# Shaping an antibody interface against a Vibrio DUF2195 protein

The starting design was an antibody Fv modelled against a DUF2195 family protein from Vibrio. Its VH domain lay mainly along one target loop, while VL covered a strand surface and the loops beside it.

Target sequence: MKFKFLTLLMFVSLNLNAGDTTVETFVHAVYTYGRDTGQAENMLVVKVSNPVQGCEDGFYISPEDNRTNSGFSSLLLSAFHANSKVYFAAYTHDLKIGQHCKAHSIGLVR

Starting design: VH: EVQLVESGGGLIQPGGSLRLSCVVSGFTISNYRMSWIRQAPGKGLEWVSVIESDGDIHYADSVKGRFTISRDSSQNTLYLQMNSLRAEDTAVYYCARLSTISNAWGQGTLVTVSS VL: DIQMTQSPSPLSASVGDRVTITCQASQDILIFLNWYQQKPGKAPKLLIHDAAILQAGVPSRFSGSGSGTDFTFTISSLQPEDIATYYCQQDYSDSLTFGGGTKVEIK

This is the structural model for those sequences.
């Protein structure tokens, strides 16, 4: 007698329920953390000119993301010195730390 | 000018209930993370509860199930409903806007729980 | 809940002394730690956020450092108006736990 294994297909929704936010604003301050800060080395913390609801303390770029993509620091420094408008796309629930939202995309805009 | 004013403190017996209010001005309460922090006489600060700007709520383990945080955007007021009060709930209760850009605290209201 | 342990408590120092207070978290909180000052009869005042960033208007004699589990708050030259109790507070988790406080006194 052969047992037929019934494979249960679980439909996993790839739609994340964590909200994204997008904002165009100006960079007020950018902080980075040096090598002697351990796990925070290369973390970027960004303060913006007008607080964003749900991200009232601004944004962060993780050490790993900043280490693997130099574009984050380059675009932020350019925007800070030029006082240029910056686009942020960030998570507002998952991966938020306090009132810092994790940015996953940034861009200079006009 | 940003102001936070707590009220509703007083003397209550163990097992009793009180509702604290915090009327805010100079900002819209629903745009910010709002919190209750308490300080027992001669002791340190103890976080009690938070309501996030999106409405998510969290409690310290010591008050979970007994205290309820809420807000009323039309009255710009934060509330703390305290039920089943115990002697260890005796403290000054502060209302705070916990934002690193615009941190602001009230002056507190005293709750005394004793028989 | 994340446990926050401060030391020393209390602390006595002379005007002009360098004062150091430490705070230890029970788990890695990266840099998401704040320092508050509380004077007797007053509400707490935020001095430092995100481990090392001074609030606007806070004198430069105040500083913070550290990451992970170990954090340090320093007053480079103690002034009489710095007599207060100092608290660390983590902002990493959904609970916003405070340290036990360090009372700074002039000897």
């Amino acid at each position: 007698m052969k047992f037929k294994f019934l494979t249960l297909l679980m439909f996993v929704s790839l739609n994340l329920n964590a909200g994204d936010t997008t904002v165009e604003t100006f960079v007020h301050a950018v902080y980075t953390y040096g090598r002697d800060t351990g796990q925070a080395e290369n973390m970027l913390v960004v303060k913006v000119s007008n607080p964003v609801q749900g991200c009232e303390d601004g944004f962060y770029i993780s050490p790993e993301d900043n280490r693997t993509n130099s574009g984050f620091s380059s675009l932020l420094l350019s925007a800070f010195h030029a006082n240029s408008k910056v686009y942020f796309a960030a998570y507002t629930h998952d991966l938020k730390i306090g009132q810092h939202c994790k940015a996953h995309s940034i861009g200079l805009v006009r | 000018e940003v102001q936070l004013v707590e009220s509703g403190g007083g003397l209550i017996q163990p097992g009793g209930s009180l509702r604290l209010s915090c009327v805010v001005s100079g900002f819209t309460i629903s745009n910010y993370r709002m919190s209750w922090i308490r300080q027992a006489p001669g002791k340190g600060l103890e976080w009690v509860s938070v309501i996030e700007s999106d409405g998510d709520i969290h409690y310290a383990d010591s008050v979970k199930g007994r205290f309820t945080i809420s807000r009323d955007s039309s009255q710009n007021t934060l509330y703390l409903q305290m039920n089943s009060l115990r002697a260890e709930d005796t403290a000054v209760y502060y209302c705070a806007r916990l934002s690193t850009i615009s941190n602001a605290w009230g002056q507190g209201t005293l709750v005394t729980v004793s028989s | 809940d994340i446990q926050m342990t401060q030391s020393p408590s209390p602390l006595s120092a002379s005007v002009g002394d360098r004062v150091t207070i430490t705070c230890q978290a029970s788990q890695d909180i990266l840099i998401f730690l704040n320092w508050y000052q509380q004077k007797p009869g007053k509400a707490p005042k935020l001095l430092i956020h995100d481990a090392a960033i001074l609030q606007a208007g806070v004198p430069s004699r105040f500083s913070g450092s550290g990451s992970g589990t170990d954090f340090t708050f320093t007053i480079s030259s103690l002034q009489p108006e710095d007599i207060a109790t100092y608290y660390c507070q983590q902002d990493y988790s959904d609970s916003l736990t405070f340290g036990g406080g360090t009372k700074v006194e002039i000897k």

Nothing was measured in a laboratory: every structure and outcome here was computed. Numbering runs sequentially along each chain. Binder residues carry a VH or VL prefix, and unprefixed residues belong to the target.

VH CDR-H1 and CDR-H2 met the loop around Q53 and E56, and CDR-H3 hydrogen-bonded to D57. VL CDR-L1 rested against Q39, M43 and I97, while VL D50 formed a salt bridge with K47. Each trial was built on the best design so far and compared with it, and only improvements were carried forward.

## CDR-H1 and the light-chain contact surface

Trial 1 combined VH Y32S, VH R33L and VL L30D. The tyrosine had leaned on E56, the arginine on G98 and Q99, and the leucine on Q39. The set was predicted to be deleterious. VH L33 reached E56 and Q99, but the serine and aspartate only grazed the target, suggesting that small polar groups replaced the lost packing poorly.

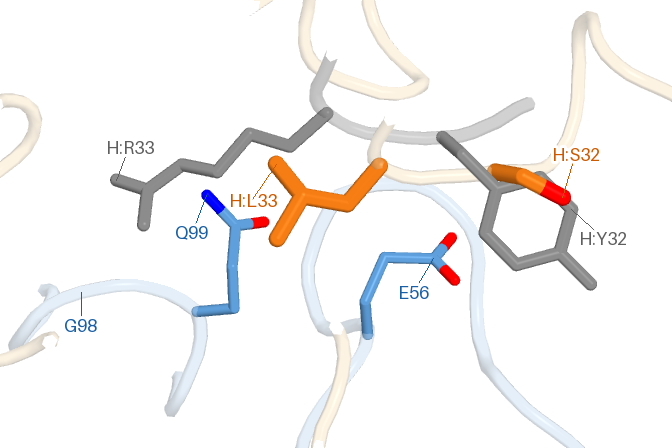
VH R33L and VH Y32S near E56, G98 and Q99, with old side chains in gray, new ones in orange and target residues in blue. Here and below, any dashes link polar atoms that lie close in one sampled model; only those that persist from model to model count as bonds in the text.

Trial 2 paired VH R33S, at the same contact with G98 and Q99, with VL F32H, whose phenylalanine lay against M43, I97 and H100. This variant was a poorer predicted binder. The serine hydrogen-bonded to E56, but the histidine lost M43. A smaller, more polar ring may have suited that largely hydrophobic patch less well.

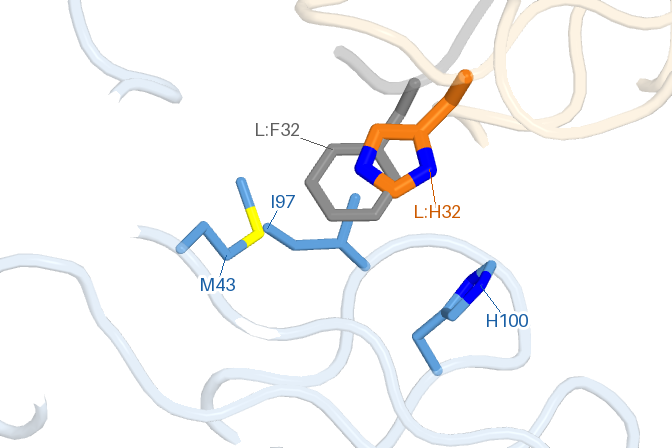
VL F32H beside M43, I97 and H100.

In trial 3, VH R33A shortened the arginine again, and VH S53P replaced a CDR-H2 serine bonded to the G54 backbone. The pair was predicted to be deleterious. The alanine's backbone bonded to E56, and the proline settled against Q53. Proline cannot donate a hydrogen bond, so losing the link to G54 was one plausible cost.

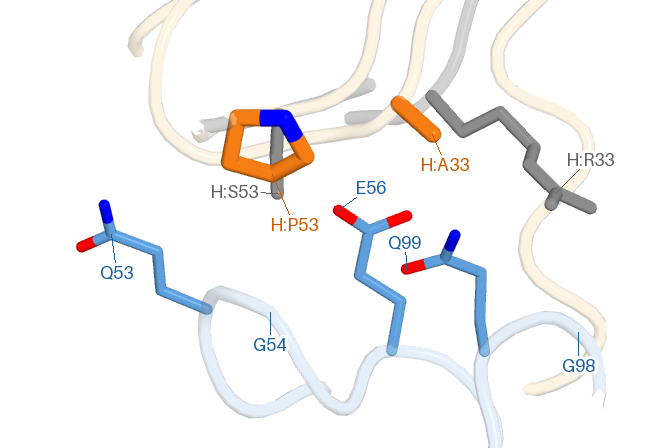
VH S53P and VH R33A among Q53, G54, E56, G98 and Q99.

Trial 4 introduced VL I31F and VL D50E. The isoleucine had touched Y33, while the aspartate bonded to K47, H100 and, through its backbone, Y33. A poorer predicted binder resulted. The phenylalanine extended to A40, M43 and V45, and the glutamate kept K47 and H100, though the backbone bond to Y33 disappeared. These mostly richer contacts did not explain the outcome.

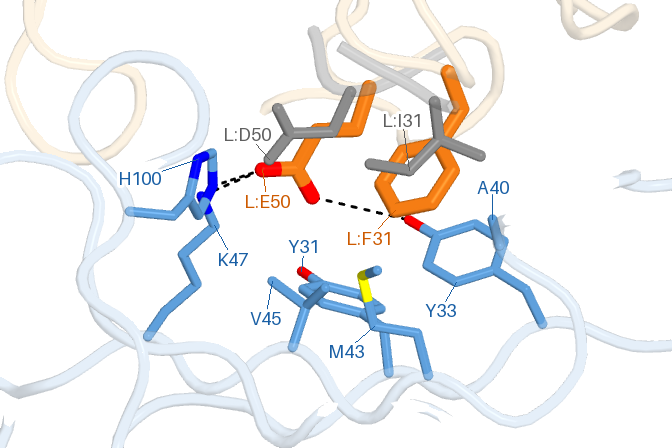
VL D50E and VL I31F near Y33, M43, V45, K47 and H100.

Trial 5 tested VH R33G, removing the side chain beside G98 and Q99, with VL L30I next to Q39. The predicted effect was neutral. The glycine backbone bonded to E56, and the isoleucine added A40. The arginine therefore seemed dispensable in this setting, unless the VL edit offset its loss.

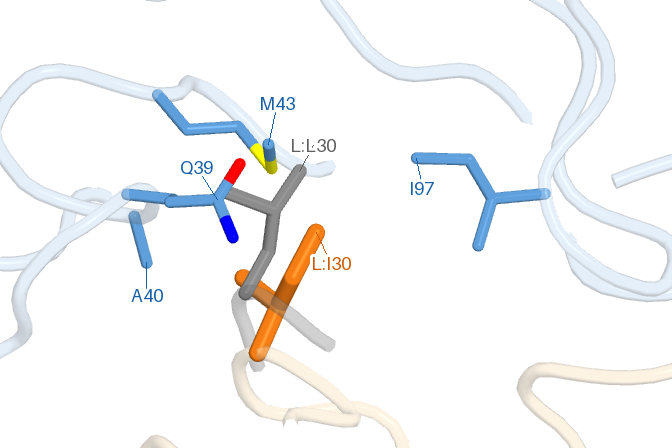
VL L30I near Q39, A40, M43 and I97.

## CDR-H2 and the light-chain loops

Trial 6 made VH D54L, replacing an aspartate hydrogen-bonded to H93, and VL L30W, enlarging the leucine against Q39. Together they were predicted to be beneficial, and both were kept. VH L54 lay against Q53 and G54, while the tryptophan spread across Q39, A40, M43, P63 and I97. Its broad ring probably covered surface that leucine could not reach, although neither edit was tested alone.

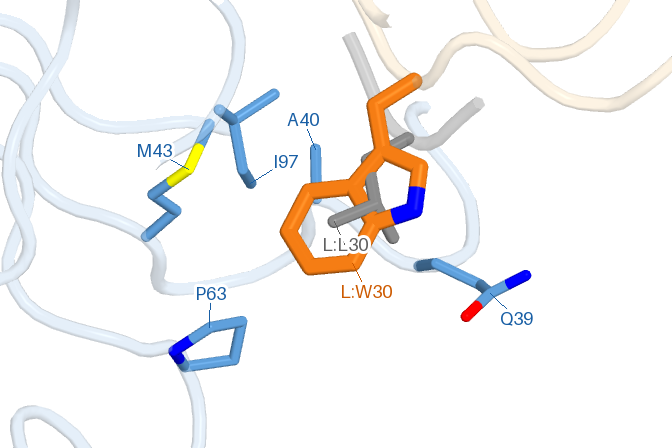
VL L30W among Q39, A40, M43, P63 and I97.

Trial 7 brought together VH E52V, VL I53H and VL D91S. The glutamate had by then formed a salt bridge with K96, the isoleucine touched Y31, and the aspartate sat close to the like-charged D57. This was a better predicted binder and became the best design so far. The valine met E56, the histidine kept Y31 while hydrogen-bonding to Y33, and the serine made only glancing contact. VH R33 gained a salt bridge with D57. Removing acids near E56 and D57 may have eased repulsion and freed the arginine to pair with the target.

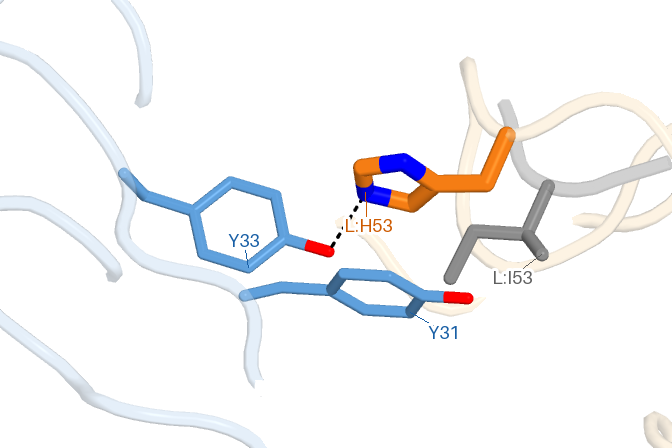
VL I53H beside Y31 and Y33.

## CDR-H3 and the E56–D57 loop

Trial 8 changed two CDR-H3 serines through VH S99T and VH S102E. The first now only brushed D57, and the second had no consistent contact. The edits were predicted to be neutral. The threonine skimmed E56 and the glutamate found no partner, consistent with both lying at the margin of the interface.

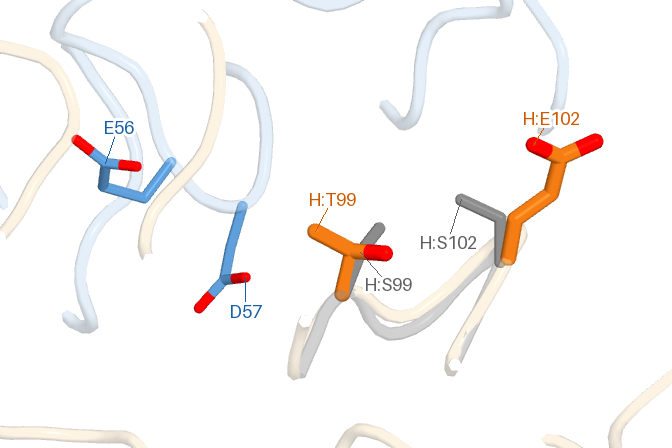
VH S99T and VH S102E, shown with E56 and D57.

Trial 9 repeated VH S99T, near D57, alongside VL D94T, which replaced a CDR-L3 aspartate hydrogen-bonded to Q99. The combination was predicted to be beneficial and was carried forward. Both threonines made only faint contact, VH T99 with E56 and D57 and VL T94 with Q99, leaving the gain unexplained. Comparison with trial 8 hinted that removing the VL acid helped, but VH S102E could have masked a benefit there.

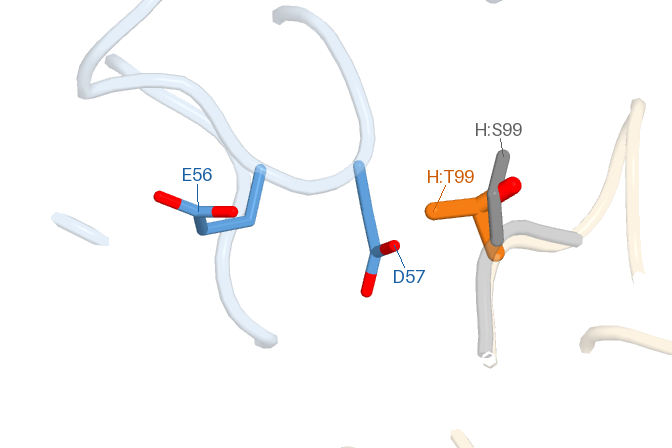
VH S99T beside E56 and D57.

Trial 10 applied VH S53D and VH T99Q. The serine now touched Q53 and hydrogen-bonded to G54 and E56, whereas the threonine just skirted E56 and D57. The variant was a far poorer predicted binder, and it could not be placed reliably on the target. Aspartate would have exchanged a hydroxyl donor for a negative charge beside E56, a likely problem, though the longer glutamine may also have interfered.

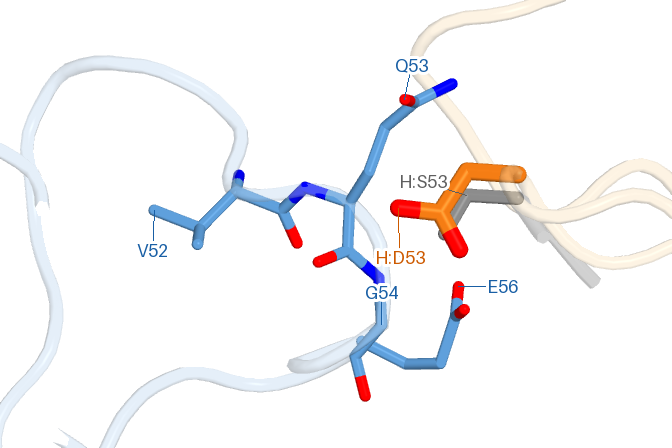
VH S53D, laid onto the earlier design's pose, near V52, Q53, G54 and E56.

## CDR-L2 and the aromatic contacts

Trial 11 examined VL A52P and VL Q55E, two CDR-L2 positions without lasting target contacts. The outcome was predicted to be neutral. The proline grazed Y33, and the glutamate made no contact. VL D50 regained its backbone bond to Y33, but such peripheral adjustments apparently mattered little.

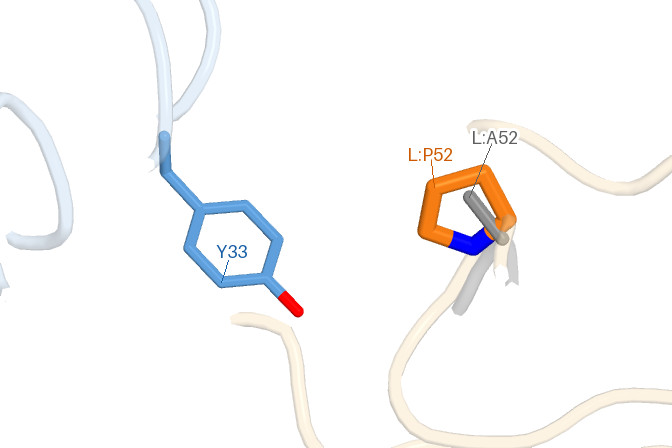
VL A52P next to Y33.

Trial 12 combined VH L54V, VL F32Y and VL H53Y. The leucine had covered Q53 and G54, the phenylalanine had nestled among M43, I97, G98 and H100, and the histidine had engaged Y31 and Y33. The set was predicted to be strongly deleterious. No trustworthy binding arrangement emerged, so individual effects could not be read. Disturbing three established contact sites at once may have been too much.

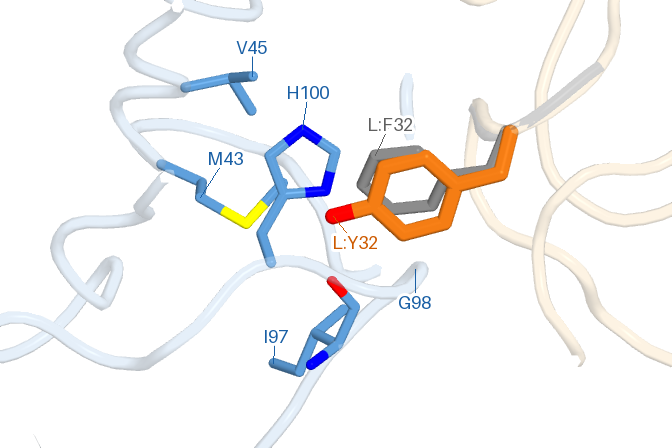
VL F32Y, laid onto the earlier design's pose, among M43, V45, I97, G98 and H100.

Trial 13 placed VL F32Y in the same patch with VH I101V, trimming an isoleucine that rested against H28 and K47. It gave a poorer predicted binder. Both new residues kept their predecessors' partners, so the contacts offered no clear cause. The added hydroxyl may have been awkward to bury, or the valine may have filled its space less fully.

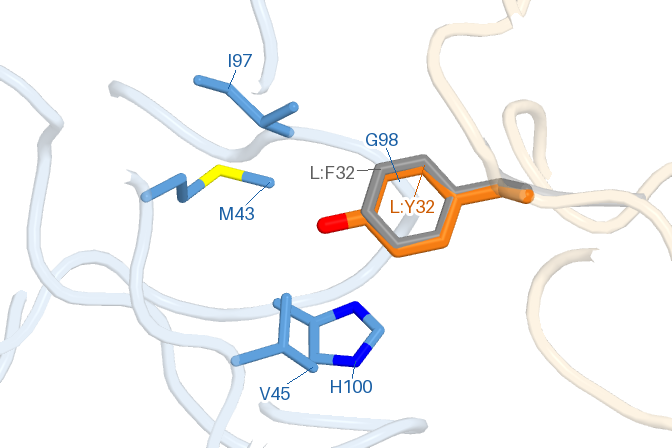
VL F32Y near M43, V45, I97, G98 and H100.

## The surface facing E56, D57 and Q99

Trial 14 made VH Y32F, VH R33Q and VL S91D. The tyrosine had lain against P51, the arginine had contacted E56 and paired with D57, and the serine had lightly touched D57, G98 and Q99. The predicted effect was strongly deleterious. Phenylalanine preserved the P51 contact, but glutamine lost the salt bridge and the restored aspartate again approached D57. Trading attraction for repulsion was the likeliest explanation, mirroring trial 7.

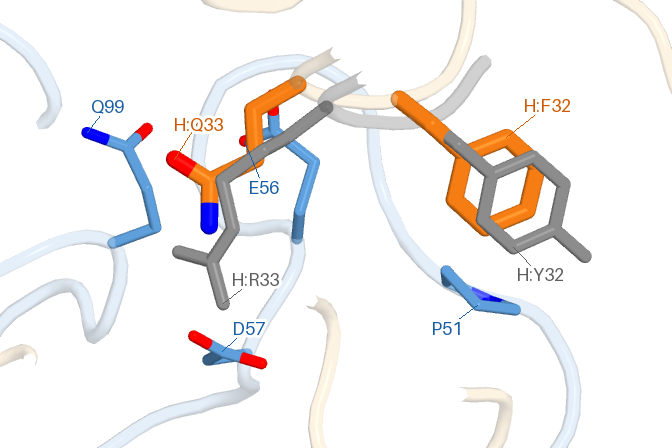
VH R33Q and VH Y32F near P51, E56, D57 and Q99.

Trial 15 joined VH V52Y, at the valine touching E56, with VL A52P, at an alanine clear of the target. These edits were predicted to be neutral. The tyrosine reached both E56 and Q99, and the proline again skimmed Y33. The VH position thus appeared to tolerate uncharged side chains of quite different sizes.

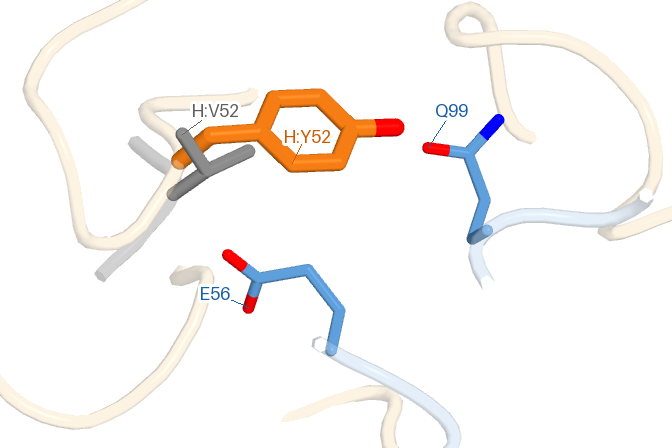
VH V52Y beside E56 and Q99.

## The resulting interface

The overall best design came from trial 9. It carried VH E52V, D54L and S99T with VL L30W, I53H, D91S and D94T. It was a far better predicted binder than the start, with a confidently modelled interface.

Final design: VH: EVQLVESGGGLIQPGGSLRLSCVVSGFTISNYRMSWIRQAPGKGLEWVSVIVSLGDIHYADSVKGRFTISRDSSQNTLYLQMNSLRAEDTAVYYCARLTTISNAWGQGTLVTVSS VL: DIQMTQSPSPLSASVGDRVTITCQASQDIWIFLNWYQQKPGKAPKLLIHDAAHLQAGVPSRFSGSGSGTDFTFTISSLQPEDIATYYCQQSYSTSLTFGGGTKVEIK

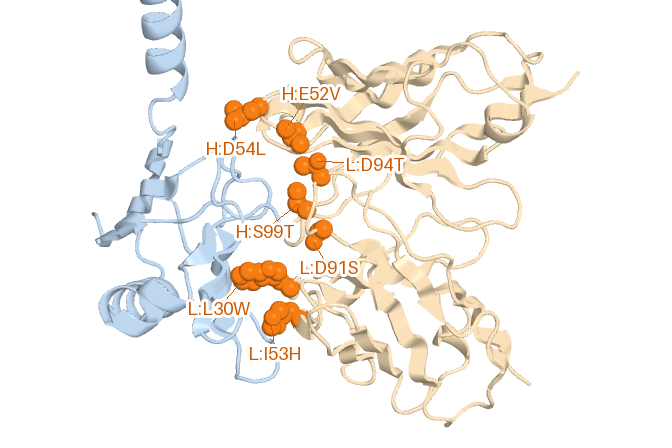
The whole final complex, with the target in pale blue, the binder in pale orange and side chains that differ from the start as orange spheres.

Because edits came in groups, the preferences at single positions remained inferences. Along the loop from Q53 to D57, the predictions favored VH R33 as a positive partner for D57, VH S53 as a small hydrogen-bond donor, leucine at VH 54, and uncharged residues at VH 52 and VL 91. Over Q39, A40, M43 and I97, they favored a broad tryptophan at VL 30 beside an unsubstituted phenylalanine at VL 32. On the strands, they favored VL H53 against Y31 and Y33, VL D50 paired with K47, and VH I101 against H28 and K47.

The predictions argued against acids near E56 and D57, proline at VH 53, and more polar rings at VL 32. Added bulk was not enough in itself: the favored surface combined hydrophobic coverage with charges that complemented the target's own.